A nanobody against the fungal protein CipC

The starting design was a 125-residue nanobody (VHH) directed at a largely helical site on fungal CipC. All structures and effects described here came from computer prediction, without experimental confirmation. Residues are numbered sequentially along each chain, not by an antibody scheme.

Target sequence: MSHVSQESHDQVFGTEAHQHKAKWSHELIGGAAAFEAMKAYEDHQAKNGKPDDHALAKEIFAGLAGAAIDRLVETKGLDAIEAAKAKHHAKKQTDSIYNEKFA

Starting design: QVQLQESGGGLVQAGGSLRLSCAASGRISDIFAMGWFRKAPGKEREFVAAIGGLTGTIYYADSVKGRFAFSRDNAKNTVYLQMNSLKPEDTAVYYCVAMVRVRDDGGRTRFYDYWGQGTQVTVSS

Modelled complex:
Amino acid sequence: MSHVSQESHDQVFGTEAHQHKAKWSHELIGGAAAFEAMKAYEDHQAKNGKPDDHALAKEIFAGLAGAAIDRLVETKGLDAIEAAKAKHHAKKQTDSIYNEKFA
Amino acid sequence: QVQLQESGGGLVQAGGSLRLSCAASGRISDIFAMGWFRKAPGKEREFVAAIGGLTGTIYYADSVKGRFAFSRDNAKNTVYLQMNSLKPEDTAVYYCVAMVRVRDDGGRTRFYDYWGQGTQVTVSS
Repeated sequence: MSHVSQESHDQVFGTEAHQHKAKWSHELIGGAAAFEAMKAYEDHQAKNGKPDDHALAKEIFAGLAGAAIDRLVETKGLDAIEAAKAKHHAKKQTDSIYNEKFA
Repeated sequence: QVQLQESGGGLVQAGGSLRLSCAASGRISDIFAMGWFRKAPGKEREFVAAIGGLTGTIYYADSVKGRFAFSRDNAKNTVYLQMNSLKPEDTAVYYCVAMVRVRDDGGRTRFYDYWGQGTQVTVSS
């Protein structure tokens, strides 16, 4: 099994991509995290089928969304205050996604 | 990999307008968000405007709201920044930036930032 490591990825895309991290708005970082939460839930449904019980479906979504949000915020290298702001926006957007697309 | 090509910078009188363009090429399907940042001498790079891939919502920095308008042409993989009512404090190098979604072999996703070369905007009094 092969991996594309962070160092290998850096070498392919060059140093400019990594030396100039953009300070996107917390809303955009939250959107990226919410997108990953949505994809995680879609992958779960593809693998395990659509839950019949709405309470169970919401619980599965919340668990996957929380994990995806935490991971994305960690990989952006935010301090605790910035991370809390990004997570706030991510939670709002994932709640909206769940209600519109999966409820 | 994603390549970004900016254009449209230049010298303009205060109160004038400029329109910046940024064309994306390469693995453009991996782009989650595109936006504009600027760097003035003695200042840190600052966010100007962006569009997010999830909802297509456009975000502006407070300093440019009402004066700048962001737009996107999906057919050309190009974003634009219409800059009106320009002020001397808008003088900066403007960068197009893409937030690119990359999935590793373990199924984990990372978001990386790709920067264009920048285009100079100079607003004279």

The binder's F37, A50, V97, M99 and D113 surrounded W24, in a loop of the target, while its R45 and W115 met nearby H20. Binder residues F32, L54, Y59 and F111 lay along the target helix that includes L28, A32 and F35. From CDR3, the third binding loop, R101 and R103 formed salt bridges with the target's E36 and D43. Each round mutated the working design, the best found up to that point, and was compared with it.

1. Under R108M, the predicted affinity of the binder did not move appreciably. The CDR3 arginine had stood near the target's R71, a like charge, and methionine replaced this with a packing contact. Removing an apparent repulsion brought no clear gain, and the mutation was not kept.

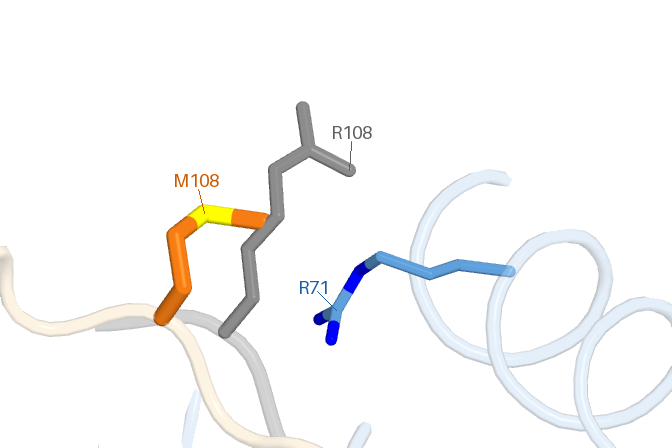
R108M beside target R71, with the old side chain in gray, the new one in orange and target residues in blue. Dashes in these pictures mark polar contacts in a single prediction; the text goes by what most predictions agree on, which may be fewer bonds.

2. What was modeled in this round was D105S, and it appeared to leave binding essentially unaffected. The aspartate, in CDR3, had only grazed the target's H3 and V4, and serine found no lasting partner. The position seemed peripheral, and the working design stayed as it was.

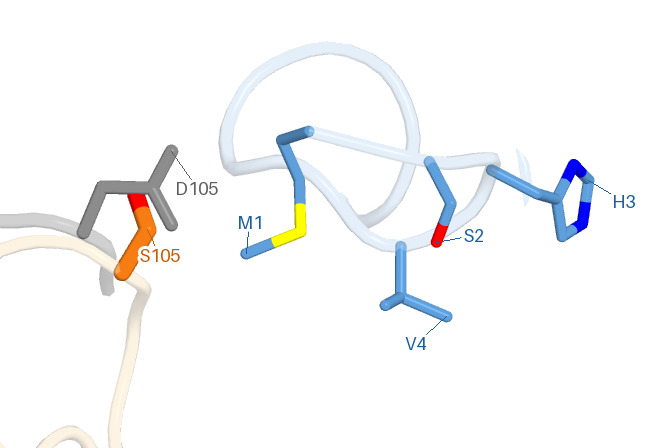
D105S with target residues M1, S2, H3 and V4.

3. The expected effect of F111G on affinity was severely detrimental. This CDR3 phenylalanine had rested against the target's A32, E36 and L72, spanning two helical segments. With glycine, no reliable binding arrangement emerged, suggesting that the ring was an anchor. The mutation was discarded.

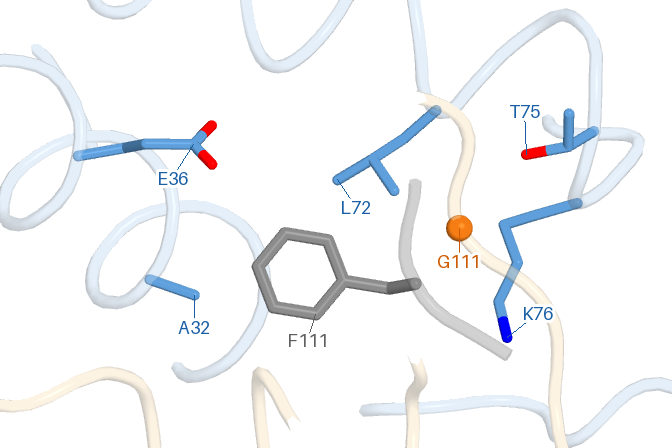
F111G with target residues A32, E36, L72, T75 and K76.

4. Predicted binding after G35F was much weaker. The CDR1 glycine had lain just within reach of the target's W24, and the variant could not be placed with confidence. A phenyl ring probably took up room that the tryptophan needed, and glycine was retained.

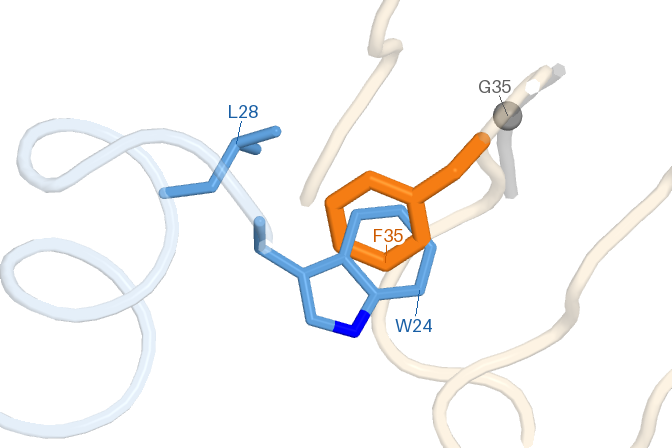
G35F near target W24 and L28, with the variant laid onto the earlier design's pose.

5. F32Y+D105S+Y112K rendered the binder less potent at binding the target, as modeled. In CDR1, tyrosine kept the phenylalanine's contacts with target A32 and F35 but lost G31. In CDR3, lysine gave up the tyrosine's contact with target H18, and S105 again had no stable partner. Since D105S alone had been neutral, the cost probably lay at position 32, position 112 or both. The set was dropped.

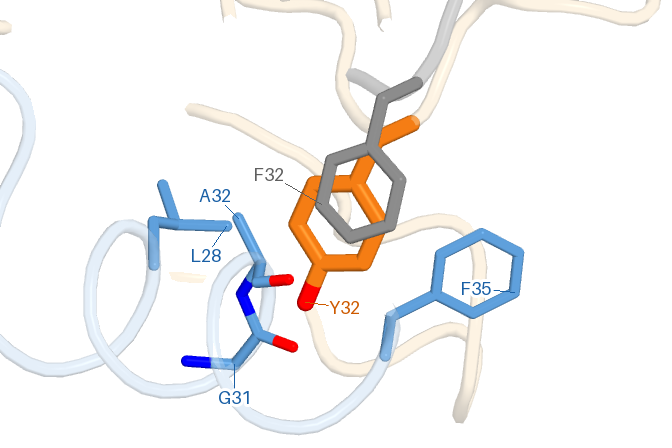
F32Y with target residues L28, G31, A32 and F35.

6. Under F111V, the predicted affinity moved sharply downward. As with glycine, no credible complex remained to replace the one in which the ring met target A32, E36 and L72. Hydrophobic character alone was apparently insufficient, valine presumably being too short to span these residues. Phenylalanine stayed.

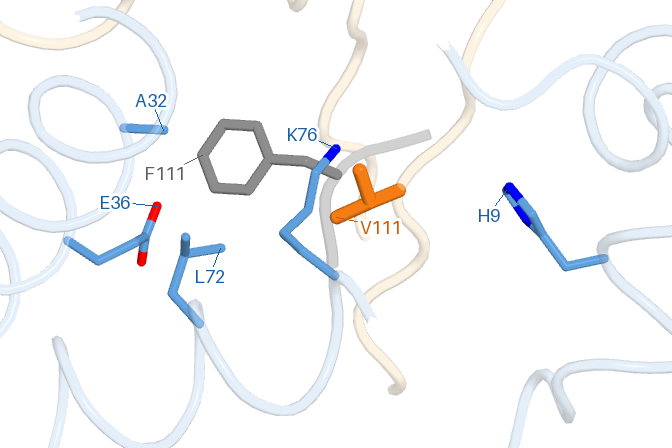
F111V with target A32, E36, L72 and K76, the variant laid onto the earlier design's pose.

7. The next variant modeled was F32G+L54R+Y114L, and it appeared to impair binding severely. The binder's F32 and its CDR2 residue L54 had together covered target G31, A32, F35 and I97, whereas Y114 in CDR3 had only brushed F13. The variant had no dependable placement and was rejected. Removing a ring and bringing a charge to the same nonpolar patch could explain this, although the mutations were not separated.

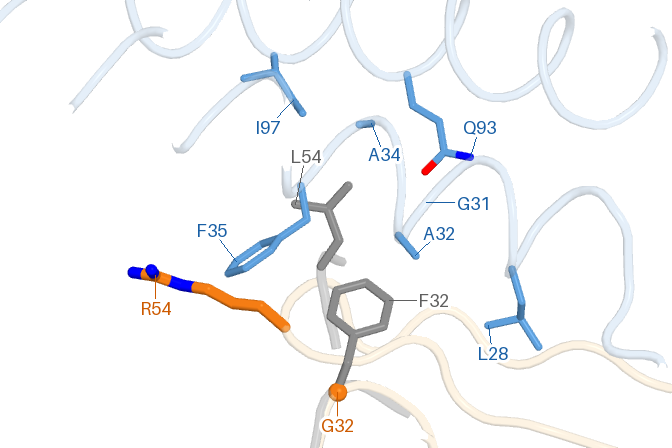
L54R and F32G near target G31, A32, F35 and I97, with the variant laid onto the earlier design's pose.

8. The expected effect of R110D on affinity was beneficial. The CDR3 arginine had made only marginal contact with the target's Q6 and T75, while aspartate formed a salt bridge with K76. The charge reversal plausibly suited a stretch of target carrying both R71 and K76. This variant became the working design.

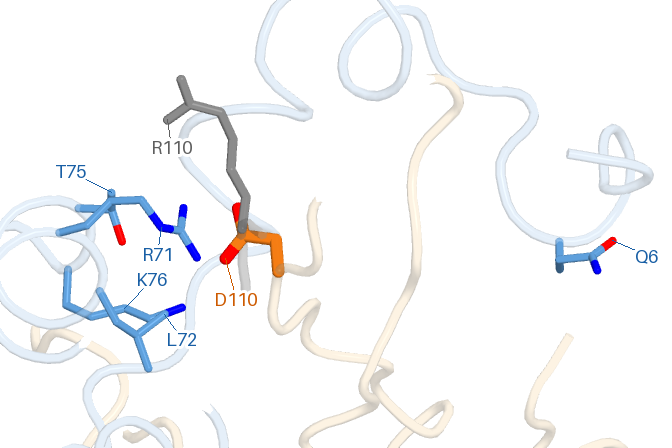
R110D with target residues Q6, R71, T75 and K76.

9. Computed binding after R101Y+T109G+Y112I, all in CDR3, was stronger. Y101 kept the arginine's contact with target F35, traded the salt bridge to E36 for a hydrogen bond, and added packing against K39. T109 had leaned on target E36 and hydrogen-bonded through its backbone to R71, whereas the glycine backbone bonded to E36. Y112 by then had no steady partner, and isoleucine only skimmed target K76.
The binder's F47 and R103 also gained contacts with W24 and K39, respectively. The loop may have settled more closely around E36, but no single mutation could be credited, and all three were carried forward.

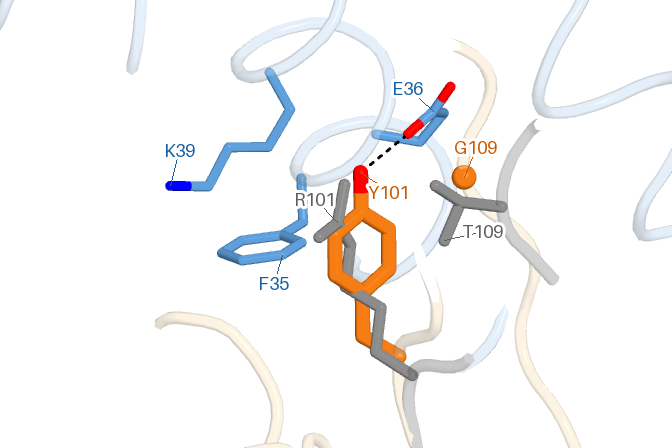
R101Y and T109G with target residues F35, E36 and K39.

10. G35E+Y59F+V97Q rendered the binder far less potent in the prediction, and it moved to a different pose. Its G35 and V97 had bordered target W24, and Y59 in CDR2 had lain against E27 and L28. Now E35 grazed target L56 and I60, F59 met A55, L56 and E59, and Q97 had no consistent contact. Polar side chains may have spoiled the tryptophan's nonpolar enclosure, though their share was not isolated. None was kept.

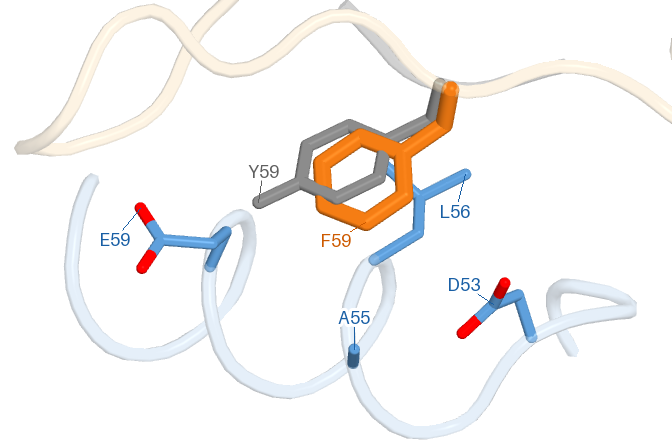
Y59F with target D53, A55, L56 and E59, the earlier binder laid onto the variant's pose.

11. Under R108P, the predicted affinity stayed about where it was. The arginine had come to lie against target R71 despite their like charges, and proline kept that contact without the charge. Together with round 1, this suggested a tolerant position. The working design was unchanged.

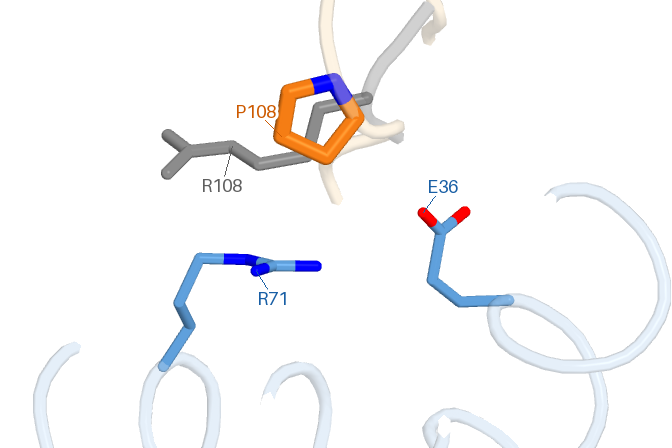
R108P with target residues E36 and R71.

12. What was modeled here was M99I, and it appeared to impair binding greatly. The CDR3 methionine had lain against target W24, and with isoleucine no trustworthy complex was obtained. The two are similar in size and both nonpolar, so shape was the likelier cause: isoleucine branches next to the backbone and cannot bend as methionine does. Methionine was retained.

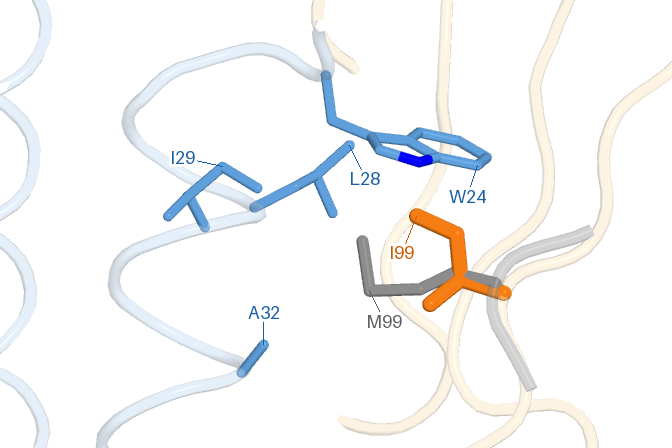
M99I near target W24, L28, I29 and A32, with the variant laid onto the earlier design's pose.

13. The expected effect of M99G+G109H+F111Y on affinity was strongly detrimental. G99 scarcely reached target W24, and H109 exchanged the backbone hydrogen bond to E36 for contact with R71. Y111 still met target A32, E36 and L72, adding T75 and a hydrogen bond to E36, but lost F35 and a backbone bond to K76. Given round 12, the missing methionine was a plausible contributor, although any of the three could have mattered. The set was rejected.

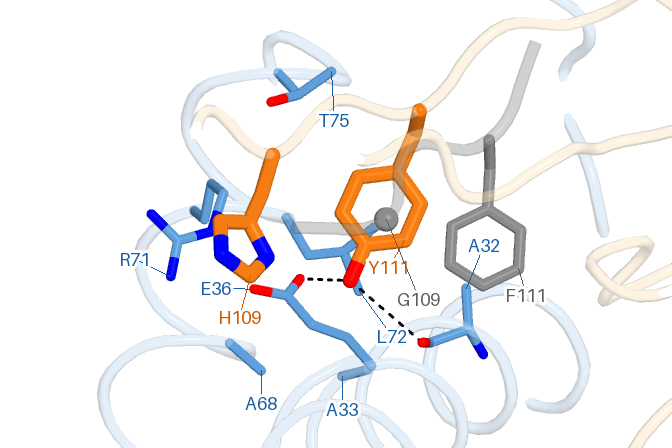
F111Y and G109H with target residues A32, E36, R71, L72 and T75.

14. Predicted binding after T55H+M99L+Y101M was weaker. In CDR2, histidine lost the threonine's faint contact with target Q93. L99 still touched W24, and M101 lay against F35, E36 and K39 but lacked the tyrosine's hydrogen bond to E36. The binder's F47 also let go of W24 and S25. The lost bond and a looser fit around the tryptophan were both possible causes, and the variant was set aside.

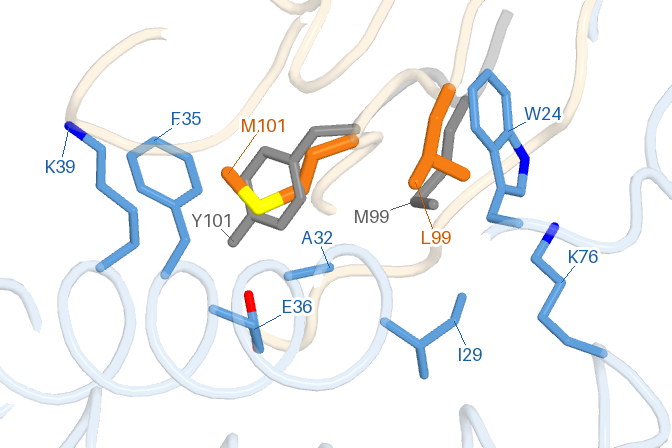
Y101M and M99L with target residues W24, F35, E36 and K39.

15. D113N rendered the binder less potent at binding the target, by prediction. The CDR3 aspartate had nestled against target A22 and W24, hydrogen-bonding to the A22 backbone and to W24, and had formed a salt bridge with K76. Asparagine kept the bond to W24 and bonded to D10, but lost A22 and K76. Farther away, the binder's Y101 and G109 lost their bonds to E36. The negative charge seemed to help hold the whole loop in position, and aspartate stayed.

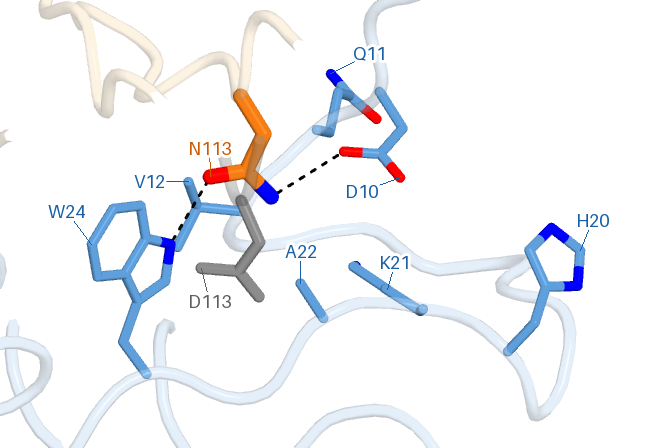
D113N with target residues D10, H20, A22 and W24.

16. Under F32Y+G53R+I112Y, the predicted affinity fell steeply. Y32 kept target G31, A32 and F35 and added packing and a hydrogen bond to the backbone at L28, while Y112 regained H18. R53 in CDR2 had no stable partner, where glycine had just reached L28. Elsewhere, the binder's F47 lost W24 and S25, and R103 lost K39. The contacts did not clearly account for so large a drop, and the mutations were not adopted.

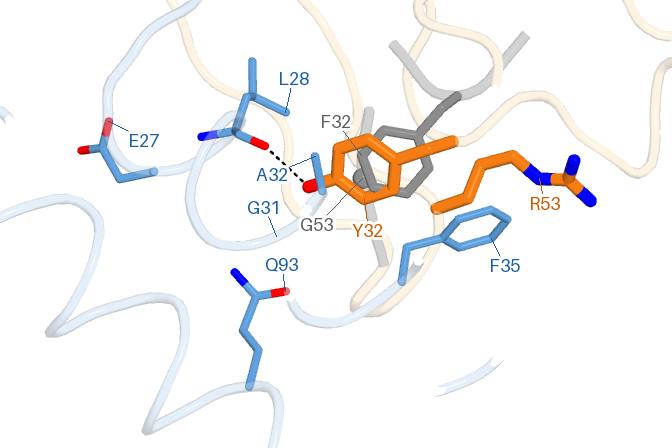
F32Y and G53R with target residues L28, G31, A32 and F35.

The best design overall was that of round 9, carrying R101Y+T109G+R110D+Y112I. It had a confidently modeled interface and was predicted to bind far better than the starting design.

Final design: QVQLQESGGGLVQAGGSLRLSCAASGRISDIFAMGWFRKAPGKEREFVAAIGGLTGTIYYADSVKGRFAFSRDNAKNTVYLQMNSLKPEDTAVYYCVAMVYVRDDGGRGDFIDYWGQGTQVTVSS

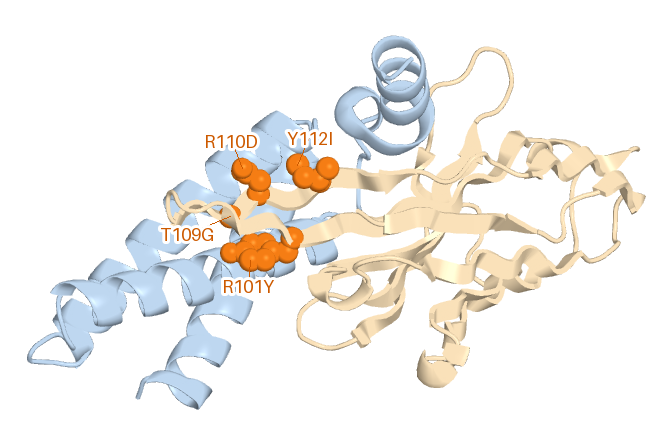
The final complex, with the target in pale blue, the binder in pale orange and side chains that differ from the start as orange spheres.

The predictions favored a binder that enclosed the target's W24 in a close-fitting, mostly nonpolar cradle of A33, F37, F47, A50, V97 and M99, with glycine at 35 leaving room and aspartate at 113 linking W24, A22 and K76. On the target's helical face, they favored the large ring of F111 between A32 and L72, with the binder's F32 and L54 covering the area around F35.

Improvement came in CDR3, from aspartate at 110 and from Y101, G109 and I112 as a group. The salt bridge of D110 was not evident in the final model, so its role remained uncertain, while R103 paired with the target's E36 and D43. Binder positions 105 and 108 tolerated the substitutions tried. The predictions argued against shrinking F111, adding bulk at 35, placing isoleucine at 99 or neutralizing D113, and, less conclusively, against introducing polar or charged side chains into the nonpolar surfaces facing W24 and F35.